The target is a VRR-NUC domain-containing protein from a marine sediment metagenome.

Target sequence: MPKQGPEYRFRTRLCRRFDWAGYVAVKCAGSRPFDLIVMKGGYVAAVELKALGEDISPEQRSMQVRLAEQAGIDLILLRQYPRGRVLAVSLLEGDLSERGLQMLIEVLEGFLVDE

Starting nanobody sequence: QVQLVESGGGLVQAGGSLRLSCAASGRTSSINNVGWFRQAPGKEREIVGAIGWRVGKTYYADSVRGRVTISRDYAQNTVYLQMNSLKPEDTAVYYCAATRYLIFGGDYDESIFDYWGQGTQVTVSS

The predicted pose of the binder on its target:
């Protein structure tokens, strides 16, 4: 079955940006426990993707936080936002790691999302 | 968890200058952007500009182009809005705001900002 729609296009473009920036992006089956695991040069992060109008349930967030803390990796939300913007935030307490910030700049600098 | 306090407002003559300060306290390590907004009487609140907390990139609205500078004192967790060549139409309540989000691919607006100060009045007399 072909996939289509703005949510599919957002996620597809984003995965291509990870690939273009040299990251291995693994799509988790059924989006469990995360949408993506991304890796490069020993860095590993969990990434949750939310298209326009989507949100994470409190239960999903709590589970993802526990797993990311147990694994010792960043947990990053990338949210599609109106007018072609992408918002990024760590879902863990504390700062996003320096390596995680570097990844976001490498992947998202100059990124444009169709409105 | 993050508290923002503006200061430095007051009365100034047209053509003058004024520097506003925004002191951040609490869990400031989670902030990624700070913005300045203003609301004139009878008007909607509008962005003046913003600065990245960790990245240092600045943004300025066209309405204040060339007349304002936003800077940060890293040691004091304070963001400044320097306003020059002030005009009576700059009269407004000025708000400091902060967000945990990094923003890519576009402009800022108030919907992105999680934390807000109480505001400081700037009045520019003719």
């Amino acid at each position: 079955m072909p996939k289509q729609g703005p949510e599919y296009r957002f996620r597809t473009r984003l995965c291509r940006r990870f690939d273009w920036a040299g990251y291995v992006a693994v799509k988790c089956a059924g989006s469990r426990p995360f949408d993506l695991i991304v890796m490069k040069g020993g860095y590993v992060a969990a990434v949750e993707l939310k298209a326009l109008g989507e949100d994470i349930s409190p239960e999903q967030r709590s589970m993802q936080v526990r797993l990311a803390e147990q694994a010792g990796i960043d947990l990053i939300l990338l949210r599609q936002y109106p007018r072609g913007r992408v918002l990024a935030v760590s879902l863990l307490e504390g700062d996003l790691s320096e390596r995680g910030l570097q990844m976001l700049i490498e992947v998202l600098e100059g990124f444009l999302v169709d409105e | 968890q993050v508290q923002l306090v503006e200061s430095g407002g007051g009365l100034v003559q047209a053509g003058g200058s004024l520097r506003l300060s925004c002191a951040a306290s609490g869990r400031t390590s989670s902030i990624n952007n700070v913005g300045w907004f203003r609301q004139a009487p009878g008007k909607e609140r509008e962005i003046v500009g913003a600065i990245g907390w960790r990245v240092g990139k600045t943004y300025y609205a066209d309405s204040v182009r060339g007349r304002v500078t936003i800077s940060r004192d890293y040691a004091q967790n304070t963001v400044y809005l320097q306003m020059n060549s002030l005009k009576p139409e700059d009269t407004a309540v000025y708000y400091c705001a902060a967000t945990r989000y990094l923003i890519f691919g576009g402009d800022y607006d108030e919907s992105i900002f999680d934390y807000w100060g109480q505001g400081t009045q700037v009045t520019v007399s003719s």

All structures and effects on binding described here come from computed models of the complex, not from measurements.

## Design 1: Ile103 and Asp109

The starting nanobody, the current lead, takes two CDR3 substitutions: isoleucine 103 to leucine and aspartate 109 to glutamate. Ile103 rests against target Leu87, and Asp109 forms salt bridges with target Arg83 and Arg85.

The pair is predicted to diminish binding. Both new residues keep those partners and pack against target Arg85, and Glu109 adds a hydrogen bond to target Tyr81, so the contacts do not explain the loss.

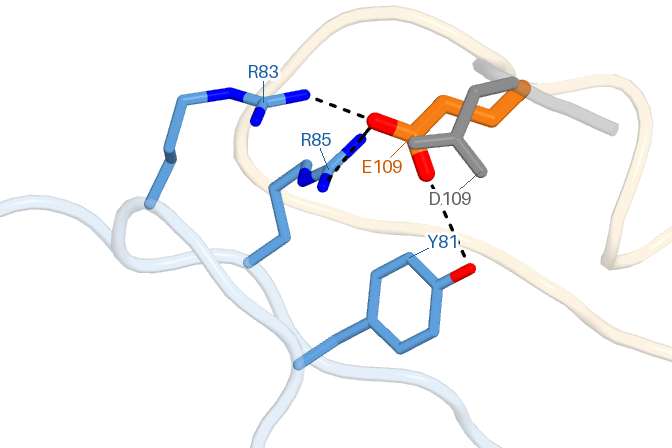
Aspartate 109 to glutamate, with the old side chain gray, the new one orange, and target Tyr81, Arg83 and Arg85 blue. These views use one predicted model apiece and draw its polar contacts as dashes; some don't hold up in repeat predictions, and the text doesn't count them.

## Design 2: Asp109

Aspartate 109 to glutamate now comes alone, lengthening the side chain that pairs with target Arg83 and Arg85.

This too is predicted to diminish binding. Both salt bridges survive, with added packing against target Arg85. Since the charge is unchanged, the extra methylene may fit less comfortably in this lead.

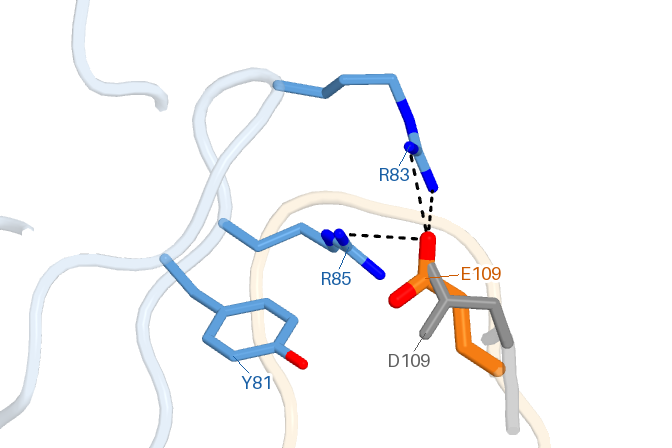
Aspartate 109 to glutamate, beside target Tyr81, Arg83 and Arg85.

## Design 3: Tyr101 and Asp109

This design combines tyrosine 101 to serine with aspartate 109 to glutamine. Tyr101 lies across target Leu87 and Val89, while Asp109 pairs with the two target arginines.

Predicted binding diminishes sharply. Ser101 reaches only Leu87, Gln109 merely grazes target Arg85, and binder Ser111 loses a hydrogen bond to target Tyr81. New contacts from binder Phe104 and Asp107 do not compensate. Uncovering the hydrophobic target strand is a plausible cost, though neither substitution is isolated.

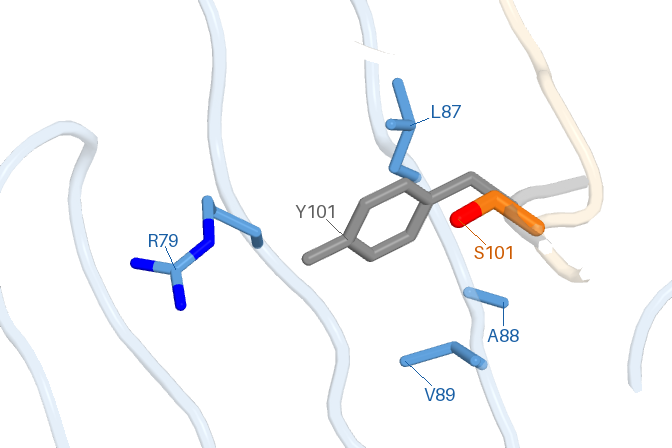
Tyrosine 101 to serine, beside target Arg79, Leu87, Ala88 and Val89.

## Design 4: Ser29 and Asp109

Serine 29 to threonine, in CDR1, accompanies aspartate 109 to serine. Ser29 hydrogen-bonds to target Asp95, and Asp109 bridges to target Arg83 and Arg85.

Together they are predicted to diminish binding. Thr29 only brushes Asp95, and Ser109 trades the salt bridges for a hydrogen bond to target Tyr81, although binder Asp107 picks up Arg83. Either substitution could be responsible.

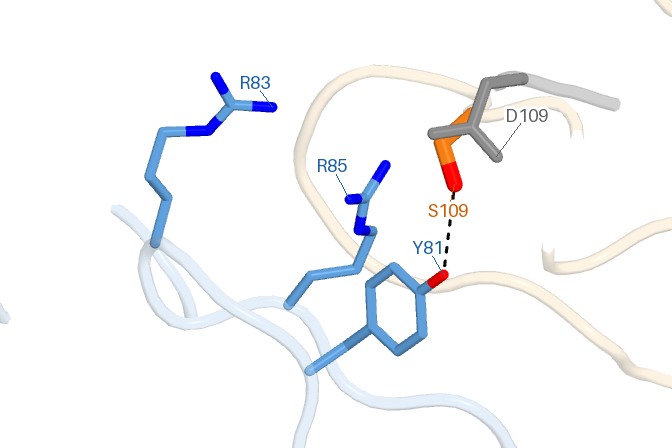
Aspartate 109 to serine, beside target Tyr81, Arg83 and Arg85.

## Design 5: Ile103 and Phe104

The substitutions are isoleucine 103 to tryptophan and phenylalanine 104 to tyrosine. Ile103 touches target Leu87. Phe104 makes a backbone hydrogen bond with target Val86 and sets its ring against Leu104, Leu108 and Glu109 of a target helix.

The design is predicted to diminish binding greatly, and its placement on the target is too uncertain to assign contacts. The bulky indole may not fit, or the added hydroxyl may be costly to bury among leucines.

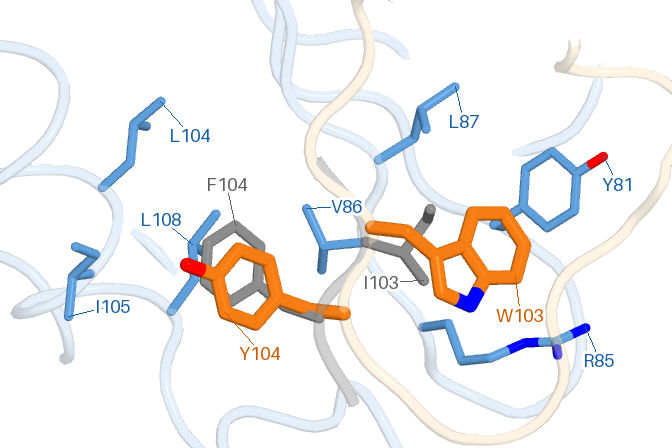
Isoleucine 103 to tryptophan and phenylalanine 104 to tyrosine, with target residues including Val86, Leu87, Leu104 and Leu108.

## Design 6: Arg54 and Phe104

Arginine 54 to lysine is paired with phenylalanine 104 to isoleucine. From CDR2, Arg54 hydrogen-bonds to the backbone of target Leu96, forms a salt bridge with target Glu98 and leans on target Leu101. Phe104 spans the target's strand and helix.

Binding is predicted to diminish steeply. Lys54 exchanges all those contacts for a salt bridge with target Asp95. Ile104 gains target Ile105 but loses target Leu104 and the backbone bond to Val86. Arginine's branched head and phenylalanine's flat ring may each offer a fit that similar charge or hydrophobicity cannot replace.

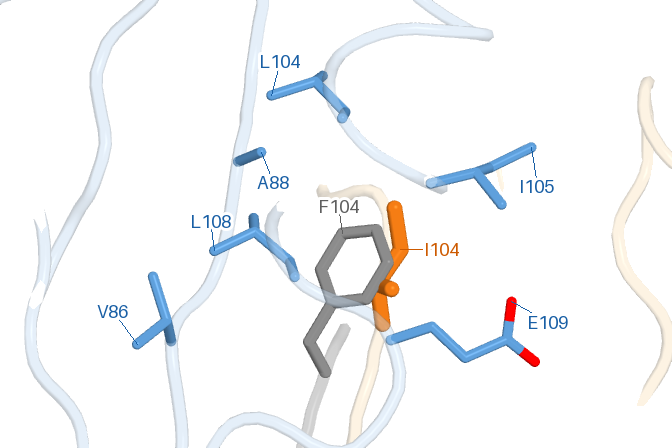
Phenylalanine 104 to isoleucine, with target residues including Val86, Leu104, Ile105 and Leu108.

## Design 7: Tyr101

Tyrosine 101 to glutamate puts an acid in place of the ring covering target Leu87 and Val89.

On its own, it is predicted to diminish binding greatly. Glu101 still reaches both residues, while binder Ser111 loses a hydrogen bond to target Tyr81. As with serine here, the likely problem is that a polar side chain covers this hydrophobic patch poorly.

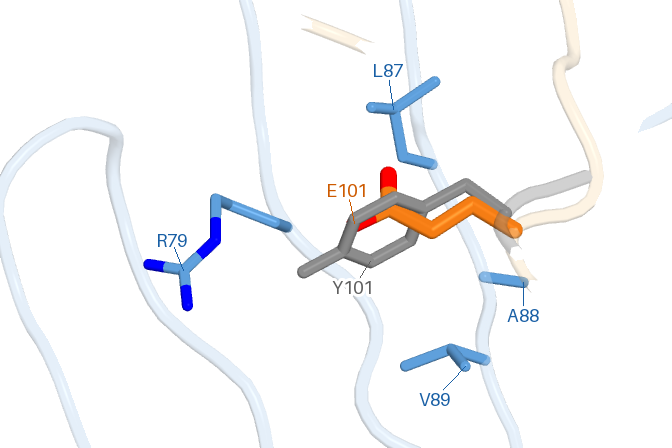
Tyrosine 101 to glutamate, beside target Arg79, Leu87, Ala88 and Val89.

## Design 8: Ser30

Serine 30 to proline alters a CDR1 residue that only skims target Asp95.

Predicted binding is essentially unchanged, and the substitution is not kept. Pro30 makes the same faint contact, suggesting that the loop accepts a rigid residue without profiting from it.

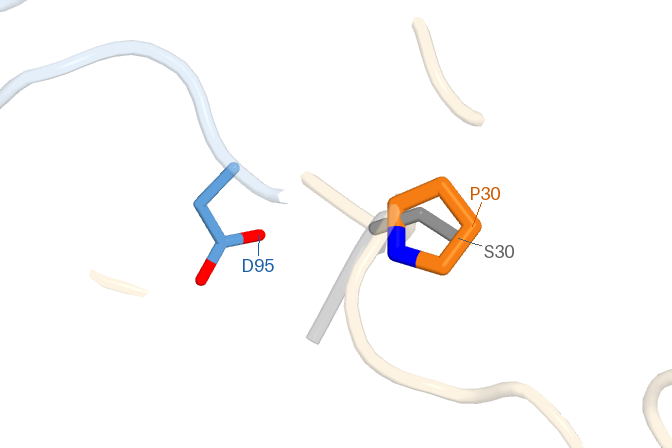
Serine 30 to proline, near target Asp95.

## Design 9: Gly106

Glycine 106 to glutamine adds a side chain where CDR3 lightly touches target Arg85.

The substitution is predicted to diminish binding. Gln106 touches Arg85 just as lightly, and binder Leu102 and Asp107 even gain contacts, so the contacts offer no explanation. The loop may need glycine's backbone freedom.

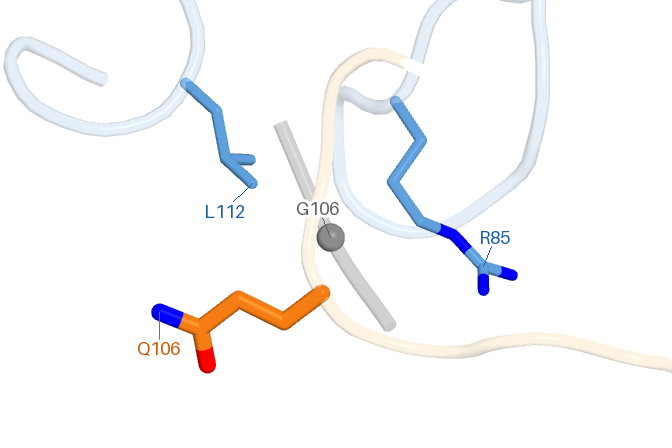
Glycine 106 to glutamine, near target Arg85 and Leu112.

## Design 10: Gly52

Glycine 52 to tryptophan places a large ring at a CDR2 position with no consistent target contact.

This is predicted to boost binding, and the design becomes the current lead. Trp52 settles against Leu101 and Ile105 of the target helix, probably filling empty space and burying hydrophobic surface that glycine cannot reach.

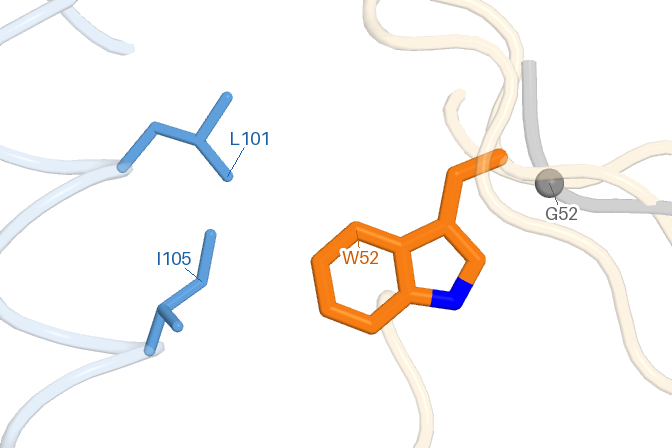
Glycine 52 to tryptophan, beside target Leu101 and Ile105.

## Design 11: Ser30 and Asn32

With Trp52 in place, serine 30 to proline returns alongside asparagine 32 to glutamate. Neither original residue touches the target consistently in the current lead.

The combination is predicted to boost binding, and both substitutions join Trp52 in the current lead. Pro30 rests on target Gly94 and Glu32 grazes target Leu96, while binder Arg27 loses a salt bridge to target Glu93. CDR1 may sit better against this target loop. Proline alone is neutral in the starting nanobody and Glu32 is not isolated, so the credit stays with the pair.

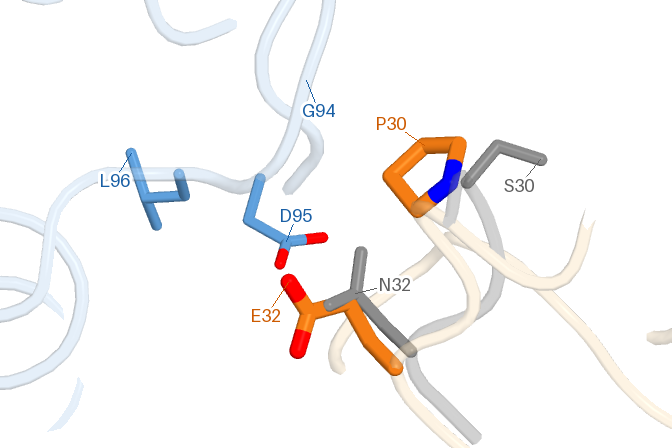
Serine 30 to proline and asparagine 32 to glutamate, near target Gly94, Asp95 and Leu96.

## Design 12: Ser29

Serine 29 to histidine enlarges a residue that now only brushes target Asp95.

Predicted binding holds level, and the current lead stays. His29 finds no lasting partner, which suggests that serine's faint contact contributes little.

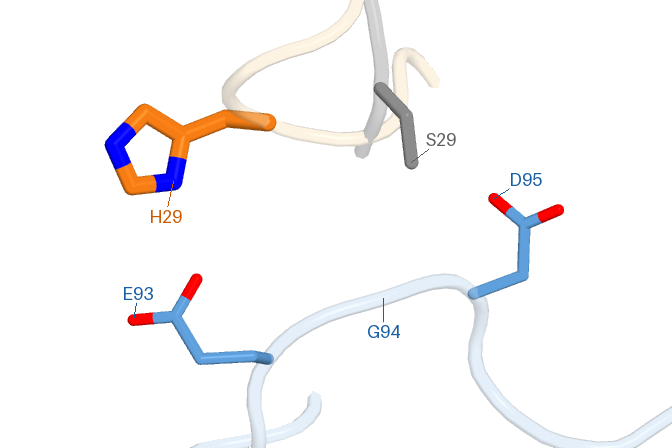
Serine 29 to histidine, near target Glu93, Gly94 and Asp95.

## Design 13: Asn33

Asparagine 33 to threonine changes a CDR1 residue without a stable target contact.

No appreciable change in binding is predicted, so Asn33 remains. Thr33 also stays off the target. Binder Ser29, Val55 and Asp107 gain contacts with target Asp95, Leu101 and Arg83, respectively, without evident benefit.

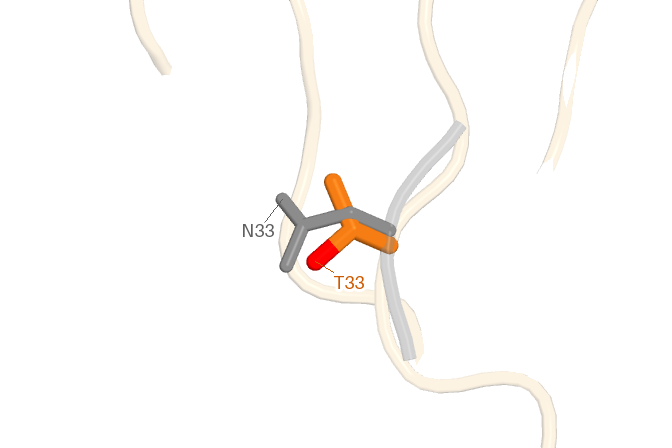
Asparagine 33 to threonine, with no target residue close enough to draw.

## Design 14: Ser29

Serine 29 to alanine removes the hydroxyl from the residue skimming target Asp95.

Binding is predicted to stay about the same, and the current lead stands. Ala29 has no steady contact, so the hydroxyl appears dispensable here.

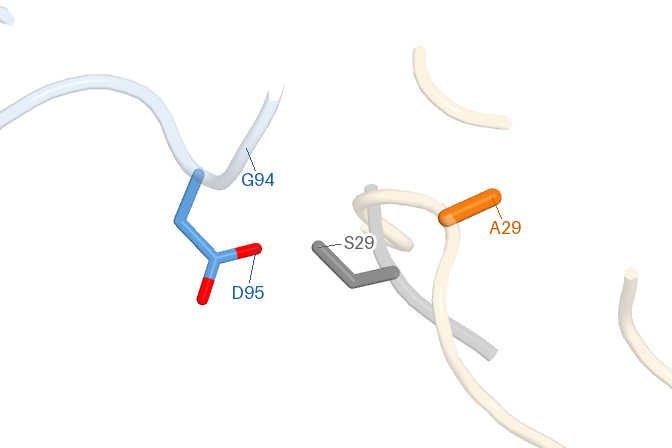
Serine 29 to alanine, near target Gly94 and Asp95.

## Design 15: Ser29

Serine 29 to valine brings a branched, nonpolar side chain to the same glancing contact with target Asp95.

This leaves predicted binding much as it is, and serine stays. Like histidine and alanine, valine does not engage the target, consistent with a tolerant position at the interface's edge.

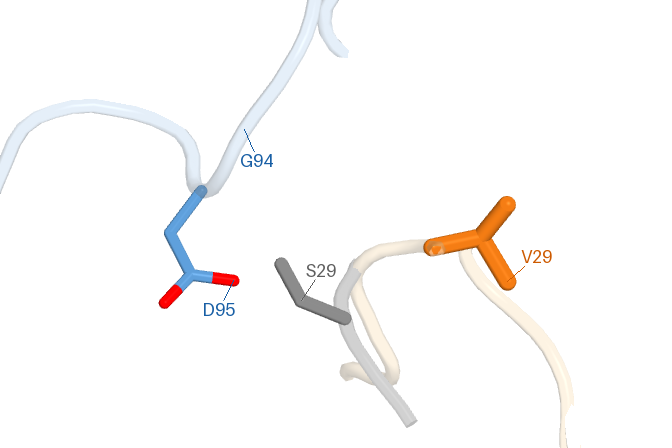
Serine 29 to valine, near target Gly94 and Asp95.

## Design 16: Trp52 and Arg100

Tryptophan 52 to asparagine comes with arginine 100 to leucine. In the current lead, Trp52 contacts target Ile105, while Arg100 lies against target Val89, close to the like charge of target Arg61.

The pair is predicted to diminish binding severely. Asn52 loses hold of the helix, and Leu100 only grazes target Ala88 and Val89. Lost packing at either or both positions probably outweighs any relief from charge repulsion.

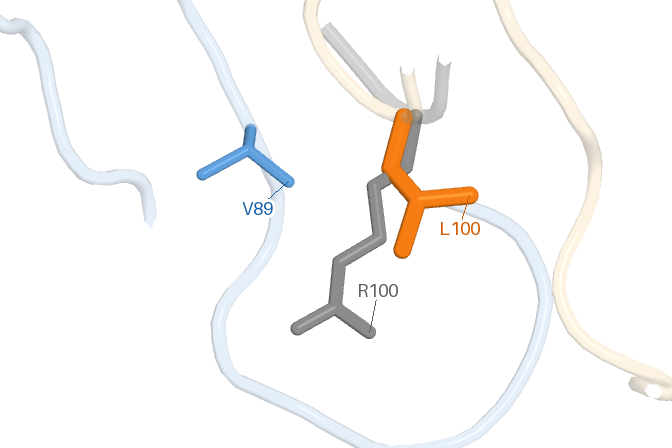
Arginine 100 to leucine, beside target Val89.

## Design 17: Lys57 and Asp109

Lysine 57 to arginine, in CDR2, accompanies aspartate 109 to glutamine. Lys57 packs against target Glu109 and forms a salt bridge with it, and binder Asp109 pairs with target Arg83 and Arg85.

Predicted binding is about the same, and neither is kept. Arg57 preserves its salt bridge, while Gln109 loses both of its own and just brushes target Tyr81. Those bridges may matter little in this lead, unless Arg57 offsets their loss.

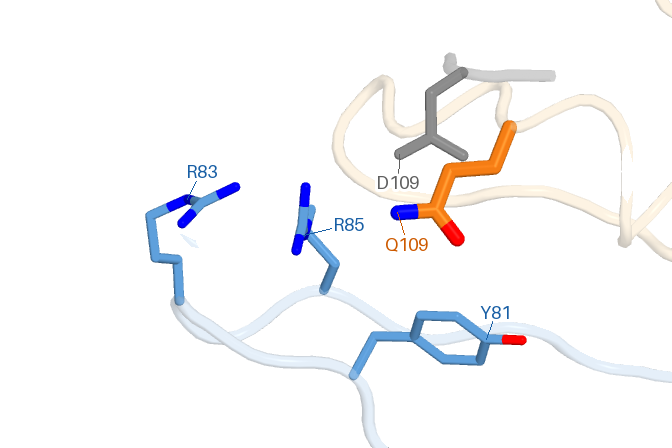
Aspartate 109 to glutamine, beside target Tyr81, Arg83 and Arg85.

## Design 18: Asp109

Aspartate 109 to histidine, made alone, replaces the acidic partner of target Arg83 and Arg85.

Binding is predicted to hold steady, leaving the current lead in place. His109 merely skims target Tyr81, and binder Asp107 and Ser111 each lose a hydrogen bond. However, Asp107 gains a salt bridge to target Arg85 and binder Phe104 reaches target Ile105, which may compensate.

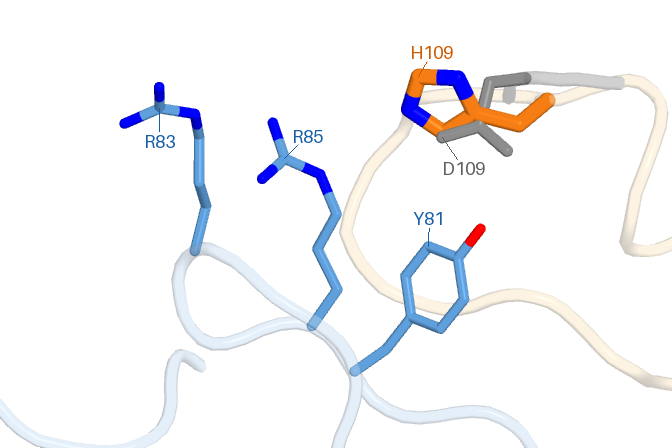
Aspartate 109 to histidine, beside target Tyr81, Arg83 and Arg85.

## The final design

The best overall is design 11, carrying serine 30 to proline, asparagine 32 to glutamate and glycine 52 to tryptophan. Together these are predicted to boost binding over the starting nanobody, and the interface is modelled with confidence.

Final sequence: QVQLVESGGGLVQAGGSLRLSCAASGRTSPIENVGWFRQAPGKEREIVGAIWWRVGKTYYADSVRGRVTISRDYAQNTVYLQMNSLKPEDTAVYYCAATRYLIFGGDYDESIFDYWGQGTQVTVSS

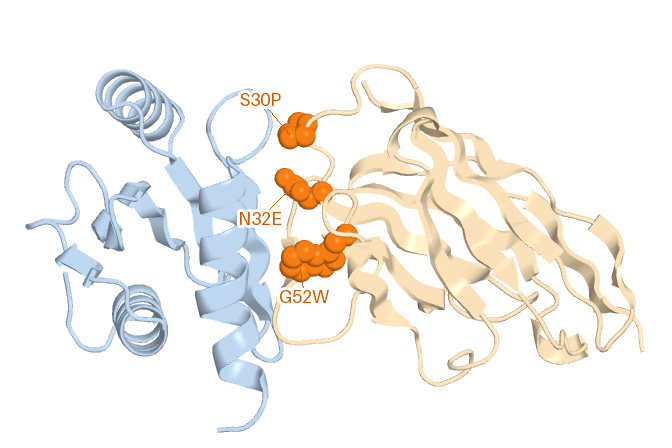
The final complex, with the target pale blue, the binder pale orange and the side chains that differ from the start as orange spheres.

## What this target wants

The predictions favor a hydrophobic CDR3 laid along the target strand, with binder Leu102 and Phe104 making backbone hydrogen bonds to target Ala88 and Val86. Binder position 101 appears to need a ring over target Leu87 and Val89. Binder Arg100, Ile103 and Phe104 are worth keeping, although their replacements are tested only in pairs.

In CDR2, the favored arrangement is a large aromatic at 52 against target Ile105, arginine at 54 facing target Glu98, and a positive charge at 57 for target Glu109. In CDR1, Pro30 and Glu32 are favored together, while position 29 tolerates varied side chains and 33 accepts threonine.

Aspartate is the safest choice at binder 109. Every design replacing it in the starting nanobody fares worse, yet the final lead tolerates losing its salt bridges.

The predictions argue against small or acidic residues at binder 101, glutamine in place of Gly106, and enlarging 103 and 104 together. Extra contacts alone are a poor guide, and the clearest predicted gain from a single substitution comes from covering the hydrophobic face of the target helix.